Engineer: The target is the bacterial hydrogenase maturation factor HypA.

Target sequence: MHELSLAQGLVEQLEKAAVAENALRVERIIVVIGKYSGVERDAFEFAFPFAAEGTLSERAKLEIEELPVQVECRQCAALSNPEPTLLLCGQCGSNDVELKGGREFLIRSVELEVP

Starting minibinder: VSRRRLDLLPPPPRAEIILRGSPEYRALVREHPHARGPFHSLRLPARDGRPRIAVVVDDDDIPRAKRWLAENLRRRDGWRVIR

Computed backbone of the complex, before any changes:
Amino acid sequence: MHELSLAQGLVEQLEKAAVAENALRVERIIVVIGKYSGVERDAFEFAFPFAAEGTLSERAKLEIEELPVQVECRQCAALSNPEPTLLLCGQCGSNDVELKGGREFLIRSVELEVP
Amino acid sequence: VSRRRLDLLPPPPRAEIILRGSPEYRALVREHPHARGPFHSLRLPARDGRPRIAVVVDDDDIPRAKRWLAENLRRRDGWRVIR
């Protein structure tokens, strides 16, 4: 499953961070998922505990923040949040836009238990 | 034992509501002529190391700017009005 592979990569990142801090366990994480990332939130949430099994993140509380698509118009400089299926400037309607947000798949924060 | 929090992302951009009568608005439109309309939102270069998002409105339209920030950037507070 694609989301299981993503969860495994994220858990590896968490394990490295937790070991670097000499942590006893990962208690809580906040993951940011952009609406233009291609990551299915529910599938990722389902996969995460399997990826975390046997690691310092095994019992971690997973929280997800979803971020909207954000574009910057090259014609009028406006920021807007179009639907992922149609990237148009919300101010002027131009299709000459630059994607500035919505592709995120990364850890915002980690709460660790340390000695 | 104790708890330690690692924050792995930078803080979000500053959010500003800029009134069209303000000195800051006049400076803004010199660099961004497209922002001269009664409503406009744009990303501005960083100040003090932190990027900025501005919504330009007239004084009577501040509620619209607040709704835009809430709906489009999920910002219900943490913005300031620049008169």
């Amino acid at each position: 499953m694609h989301e299981l592979s993503l969860a495994q990569g994220l858990v590896e990142q968490l394990e490295k961070a937790a070991v670097a801090e000499n942590a006893l366990r990962v208690e809580r994480i906040i993951v940011v998922i952009g609406k233009y990332s291609g990551v299915e939130r529910d599938a990722f949430e389902f996969a995460f505990p399997f990826a975390a099994e046997g690691t310092l993140s095994e019992r971690a509380k997973l929280e997800i923040e979803e971020l909207p698509v954000q574009v910057e118009c090259r014609q009028c400089a406006a920021l807007s949040n179009p639907e992922p299926t149609l990237l148009l400037c919300g101010q002027c309607g131009s299709n000459d836009v630059e994607l500035k947000g919505g592709r995120e798949f990364l850890i915002r924060s980690v709460e660790l238990e340390v000695p | 034992v104790s708890r330690r929090r690692l924050d792995l992302l930078p803080p979000p951009p500053r959010a500003e509501i800029i009134l069209r009568g303000s000195p800051e608005y006049r400076a803004l439109v010199r660099e961004h002529p497209h922002a001269r309309g009664p409503f406009h939102s744009l990303r501005l270069p960083a100040r003090d190391g932190r990027p900025r998002i501005a919504v330009v409105v007239d004084d009577d339209d501040i509620p619209r700017a607040k709704r835009w920030l809430a709906e489009n950037l999920r910002r219900r507070d943490g913005w300031r009005v620049i008169r």

Analyst: All structures and effects here come from comparing computed predictions, not from measurements.

Engineer: What does p.His40Arg do in the binder's third strand?

Analyst: It is predicted to be deleterious. His40 hydrogen bonds to the backbone of target Cys76 and rests against Cys76, Ala78 and Gln91. Arginine keeps only the Gln91 contact, which suggests that a long, charged side chain fits this spot poorly. The starting design remains the baseline.

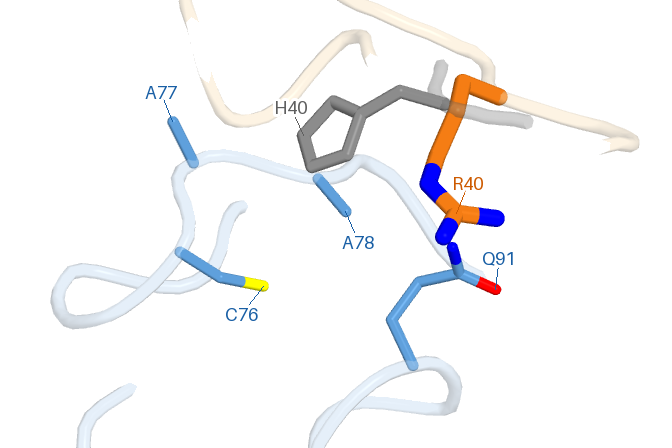
Binder p.His40Arg beside target Cys76, Ala78 and Gln91, with the old side chain gray, the new one orange and target residues blue. The close-ups each come from a single predicted structure, whose polar contacts are dashed; a bond that most other predictions lack is treated as absent in the text.

Engineer: And p.Arg5Lys, in the first strand?

Analyst: That is computed to be neutral. Either side chain only grazes target Ser109, Val110 and Glu111, and the positive charge is conserved. Neutral substitutions are not carried forward.

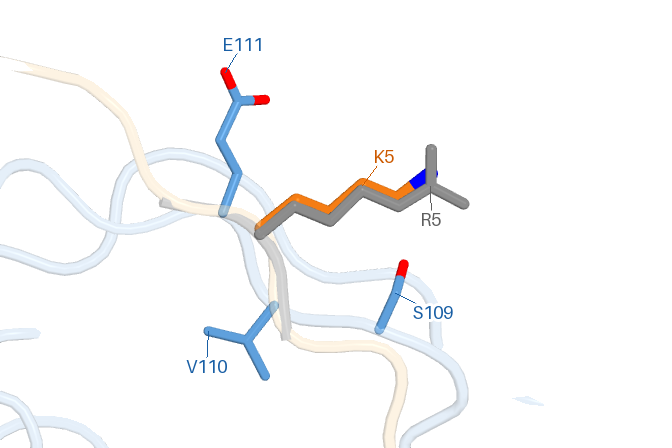
Binder p.Arg5Lys with target Ser109, Val110 and Glu111.

Engineer: How does p.Arg4Ala fare next door?

Analyst: The prediction is neutral. Alanine gives up the salt bridge to target Glu21 but keeps the backbone hydrogen bond with Leu112 and the contact with Val114. The salt bridge therefore appears dispensable.

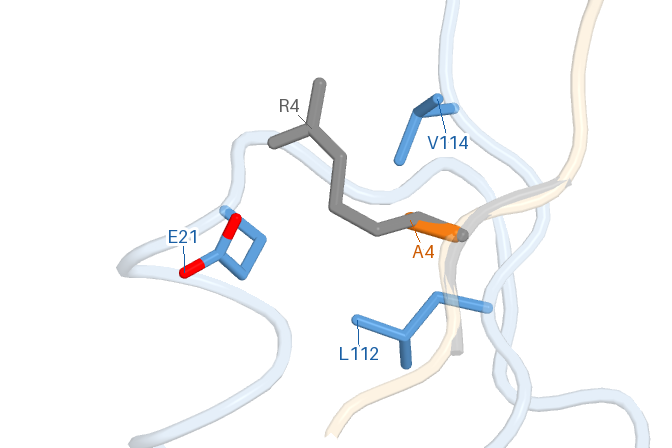
Binder p.Arg4Ala with target Glu21, Leu112 and Val114.

Engineer: What about p.Arg5His?

Analyst: It is computed to be strongly unfavorable. Arg5 has little contact with the target, and the histidine variant cannot be placed reliably, so the contacts do not explain an effect this large.

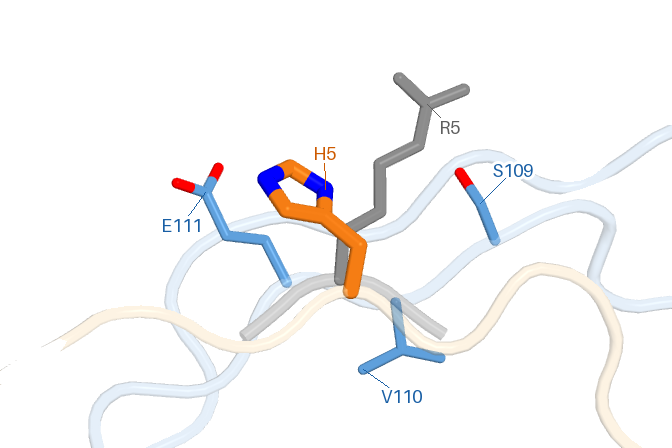
Binder p.Arg5His with target Ser109, Val110 and Glu111.

Engineer: In the loop after that strand, what happens with p.Leu9Asp?

Analyst: This substitution is predicted to be deleterious. Leu9 lies against target Leu106 and Arg108, whereas the aspartate variant's placement is uncertain. A short, charged group is probably a poor replacement for leucine's nonpolar surface, even with an arginine nearby.

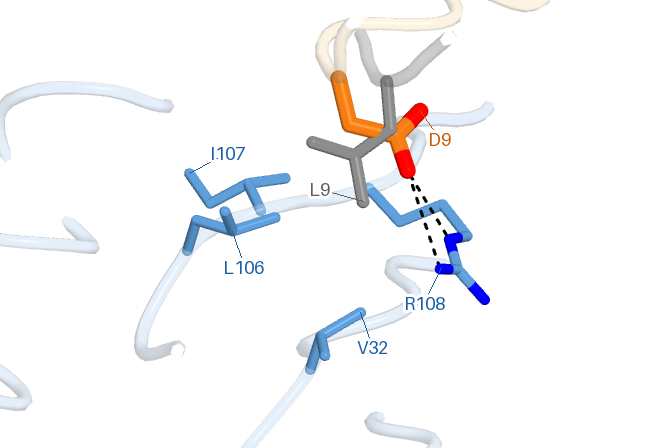
Binder p.Leu9Asp with target Leu106, Ile107 and Arg108.

Engineer: And p.Ser2Tyr, at the start of the first strand?

Analyst: It is predicted to be neutral. The hydrogen bond with target Val114 runs between backbones, so it survives the change of side chain, and the ring adds no contact.

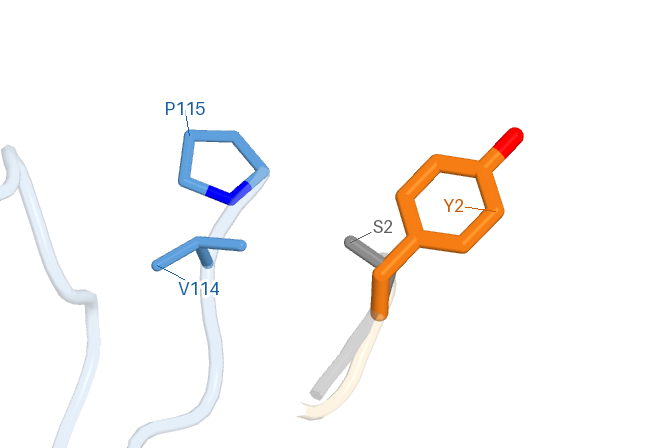
Binder p.Ser2Tyr with target Val114 and Pro115.

Engineer: What does p.Asp7Thr do at the strand's other end?

Analyst: The computed effect is strongly unfavorable. Asp7 only brushes target Arg108 and Ser109, and the threonine variant has no dependable modelled arrangement. Losing a negative charge near Arg108 might matter, but the contacts do not establish a cause.

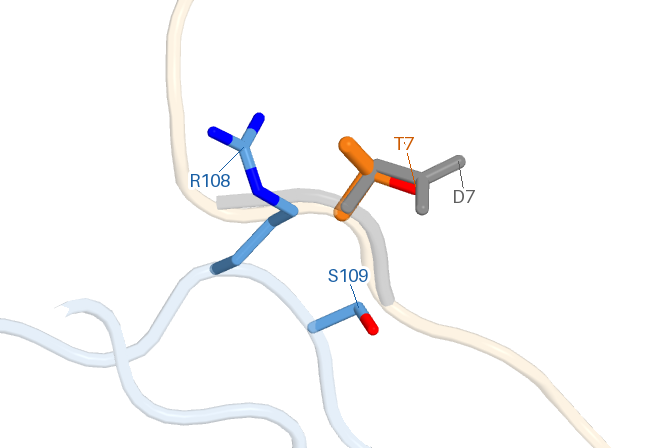
Binder p.Asp7Thr with target Arg108 and Ser109.

Engineer: How about reversing a charge in the third strand, with p.Arg43Glu?

Analyst: That is predicted to be neutral. The hydrogen bond to target Gln70 goes, while contact with Leu79 stays. Glutamate forms a salt bridge with target Lys100 but also sits near the like-charged Glu72, so gains and losses may cancel.

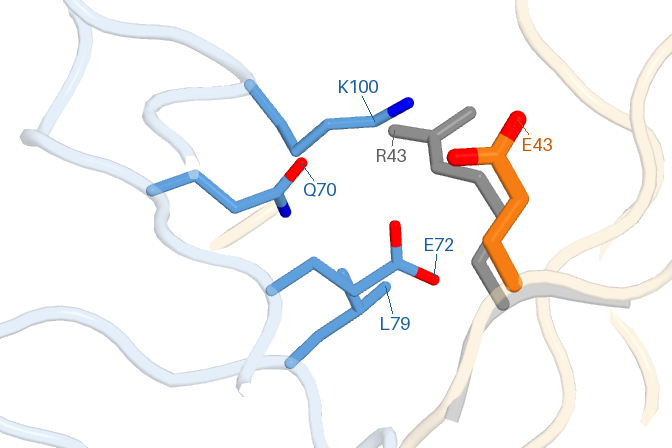
Binder p.Arg43Glu with target Gln70, Glu72, Leu79 and Lys100.

Engineer: What comes of p.Ser2Phe?

Analyst: No appreciable change is computed. Phenylalanine keeps the backbone bond with target Val114 and adds contact with Pro115. Elsewhere, binder Asn72 gains a hydrogen bond to target Asn81, and binder Arg74 a salt bridge to target Glu65. Extra contacts do not necessarily make a better design.

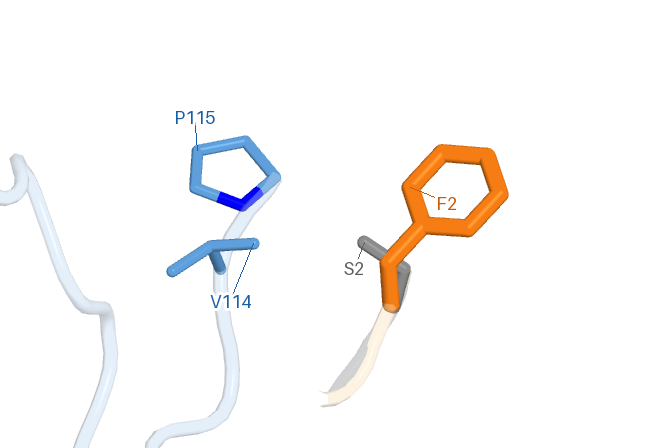
Binder p.Ser2Phe with target Val114 and Pro115.

Engineer: And p.His40Leu?

Analyst: This variant is predicted to be neutral. Leucine loses histidine's contacts with target Cys76 but still meets Ala78 and Gln91. Since arginine loses Ala78 too, an uncharged side chain that fits against it may be what counts. New hydrogen bonds from binder Trp68 and Asn72 to target Asn81 could also compensate.

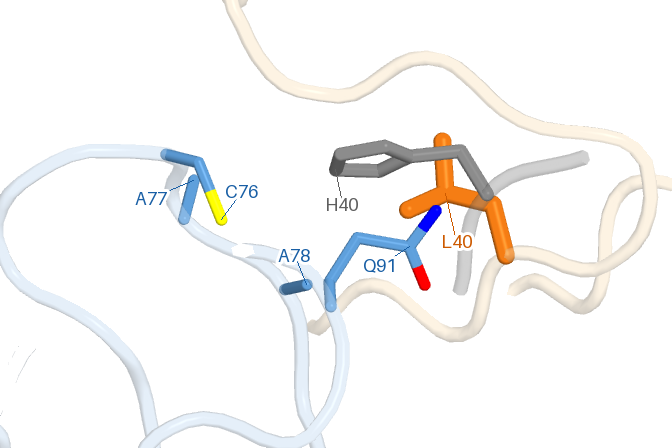
Binder p.His40Leu with target Cys76, Ala78 and Gln91.

Engineer: What is the effect of p.Ser2Arg?

Analyst: It is computed to be neutral, with the backbone bond to target Val114 intact. Serine, two aromatic residues and arginine all behave alike, so this position seems to contribute through its main chain.

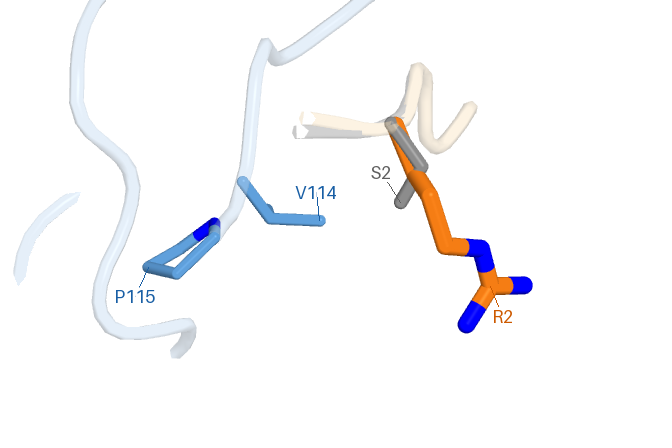
Binder p.Ser2Arg with target Val114 and Pro115.

Engineer: How does p.Arg4Lys compare with the baseline?

Analyst: The prediction is neutral here too. Lysine preserves the salt bridge with target Glu21, the backbone bond with Leu112 and the contact with Val114. Such tolerance is consistent with a position that also accepts alanine.

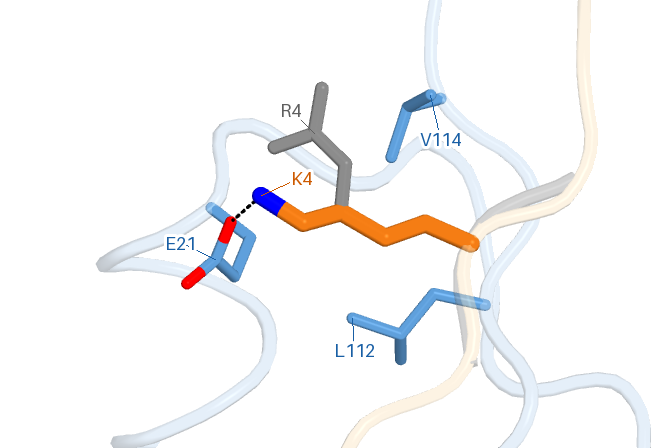
Binder p.Arg4Lys with target Glu21, Leu112 and Val114.

Engineer: What about p.Leu9Asn?

Analyst: It is computed to be unfavorable. Asparagine still touches target Leu106 and makes hydrogen bonds with Arg108 and the Ile107 backbone, but leucine's packing against Arg108 is gone. Farther away, binder His34 loses a hydrogen bond to target Gln75 and contact with Cys76, and binder Phe39 loses its bond to target Gln91. The new polar contacts apparently do not repay these losses.

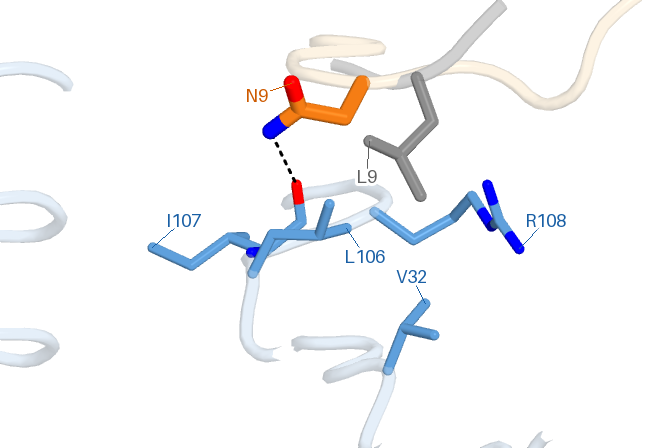
Binder p.Leu9Asn with target Leu106, Ile107 and Arg108.

Engineer: And p.Leu9Glu?

Analyst: Glutamate is predicted to be deleterious, and its modelled position is too uncertain to read contacts from. All three polar replacements fall short of leucine, suggesting that the patch around target Leu106 prefers a hydrophobic partner.

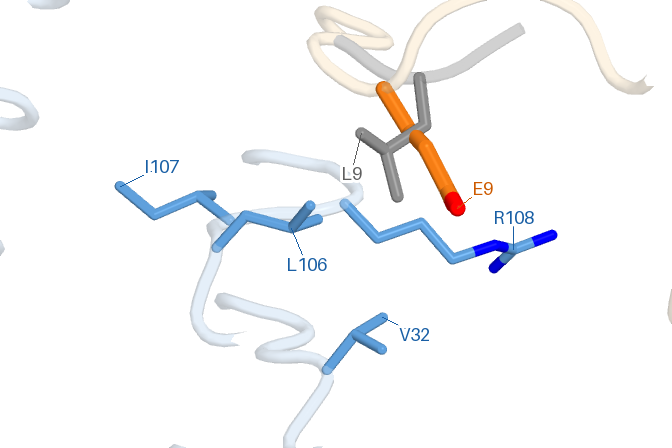
Binder p.Leu9Glu with target Leu106, Ile107 and Arg108.

Engineer: In the second helix, what does p.Trp68Phe do?

Analyst: Its computed effect is neutral. Tryptophan leans on target Leu79, which the smaller ring scarcely reaches. That contact seems to matter little in this baseline, which is still the starting design.

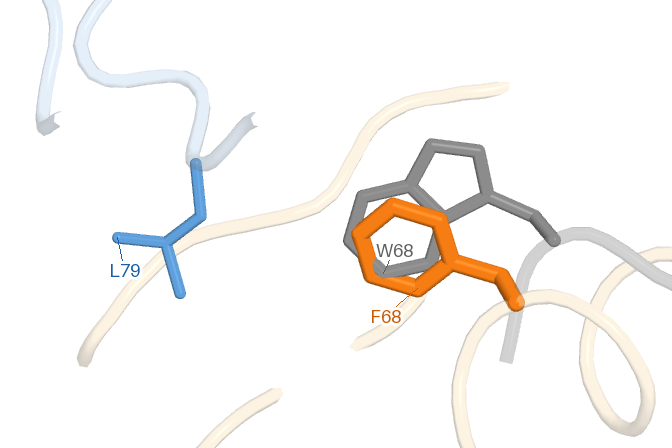
Binder p.Trp68Phe with target Leu79.

Engineer: How about p.Arg74Pro, in the loop after that helix?

Analyst: It is predicted to be strongly beneficial, and this variant becomes the baseline. Arg74 only skims target Glu66, whereas proline settles against Glu65 and Leu67. Binder Trp68 and Asn72 gain hydrogen bonds to target Asn81, and Asn72 another to target Gln70. Meanwhile, binder Arg3 stops packing against target Glu111, and the side chain of binder Ser41 loses its bond to the target Leu79 backbone.

The Asn81 bonds also appear in neutral variants, so they are unlikely to explain the gain alone. More plausibly, proline's compact nonpolar ring suits the surface by target Leu67 while restraining the loop in a useful shape.

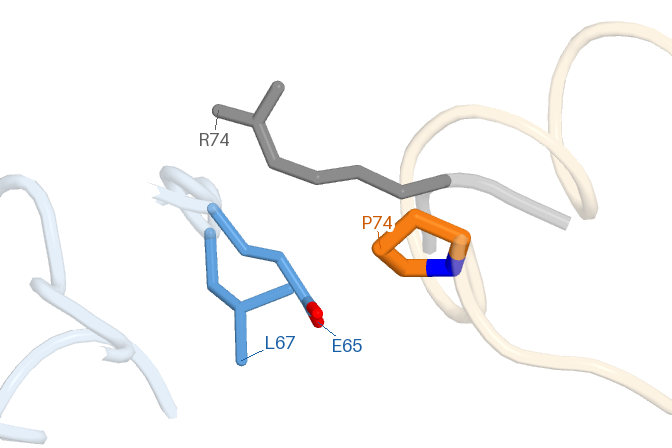
Binder p.Arg74Pro with target Glu65 and Leu67, the old binder laid onto the new pose.

Engineer: On that baseline, what does p.Ser41Pro do in the third strand?

Analyst: It is computed to be favorable and is carried forward with Pro74. The backbone hydrogen bond with target Leu79 persists, presumably through the carbonyl, since proline has no amide hydrogen to donate. No contact is added, and binder Arg43 loses its contact with Leu79, so the contacts do not explain the gain. With the serine side chain's bond already gone, proline may stiffen the backbone at little cost.

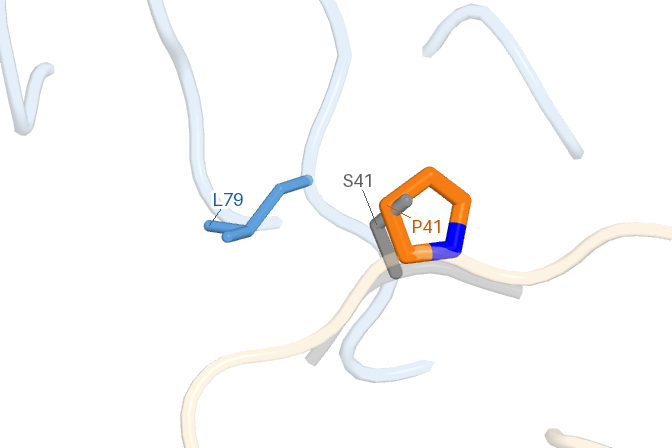
Binder p.Ser41Pro with target Leu79.

Engineer: What about the loop substitution p.His32Tyr?

Analyst: Against the baseline with both prolines, it is predicted to be neutral. Both rings sit at the fringe of the interface, hardly reaching target Ala77. Binder Leu9 loses a contact with target Ile107, without evident cost.

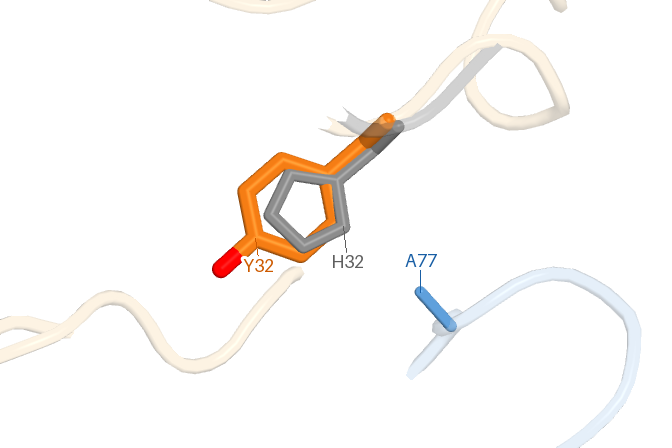
Binder p.His32Tyr with target Ala77.

Engineer: And p.Asp7Tyr?

Analyst: That is computed to be unfavorable. Tyrosine makes fuller contact with target Ser109, but binder Arg5 now lies near the like-charged target Arg28, and binder His40 no longer packs against target Cys76. Both replacements of Asp7 remove a negative charge and do worse, so that charge may help offset the nearby arginines.

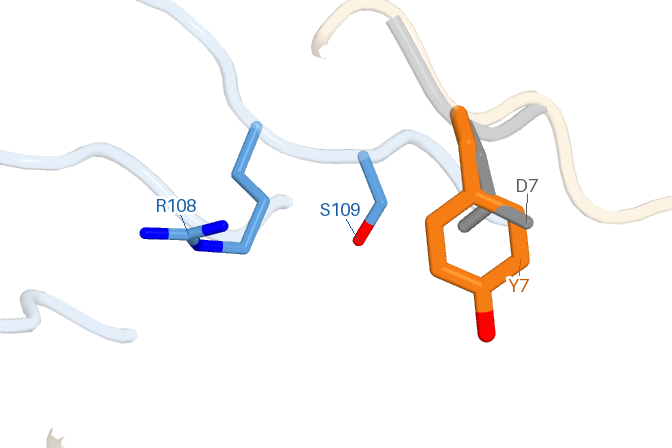
Binder p.Asp7Tyr with target Arg108 and Ser109.

Engineer: Which design is best overall?

Analyst: The one carrying p.Ser41Pro and p.Arg74Pro. It is computed to be far more favorable than the start, and its interface is predicted with confidence.

Final sequence: VSRRRLDLLPPPPRAEIILRGSPEYRALVREHPHARGPFHPLRLPARDGRPRIAVVVDDDDIPRAKRWLAENLPRRDGWRVIR

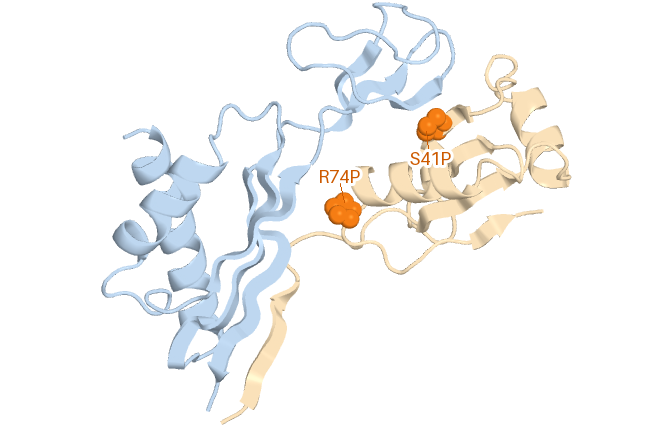
The whole final complex, with HypA pale blue, the binder pale orange and the side chains of binder Pro41 and Pro74 as orange spheres.

Engineer: So what does HypA want from a binder?

Analyst: The predictions favor backbone pairing of binder positions 2, 4, 6 and 8 with target Val114, Leu112, Val110 and Arg108. Positions 2 and 4 tolerate varied side chains, while binder Leu6, Leu8 and Leu9 supply hydrophobic contact with target Leu112, Ile107 and Leu106.

Around target Ala78 and Leu79, they favor histidine or leucine at binder position 40 and proline at 41. The largest predicted gain comes from proline at binder position 74, against target Glu65 and Leu67. Nearby in the final model, binder Asn72 hydrogen bonds to target Gln70 and Asn81, and binder Arg75 forms salt bridges with target Glu63 and Glu65, though no substitution tests either position.

In the binder, the predictions argue against polar or acidic residues at 9, arginine at 40 and histidine at 5. They favor keeping Asp7, and arginine or lysine at 5, even though both positions make little direct contact with the target.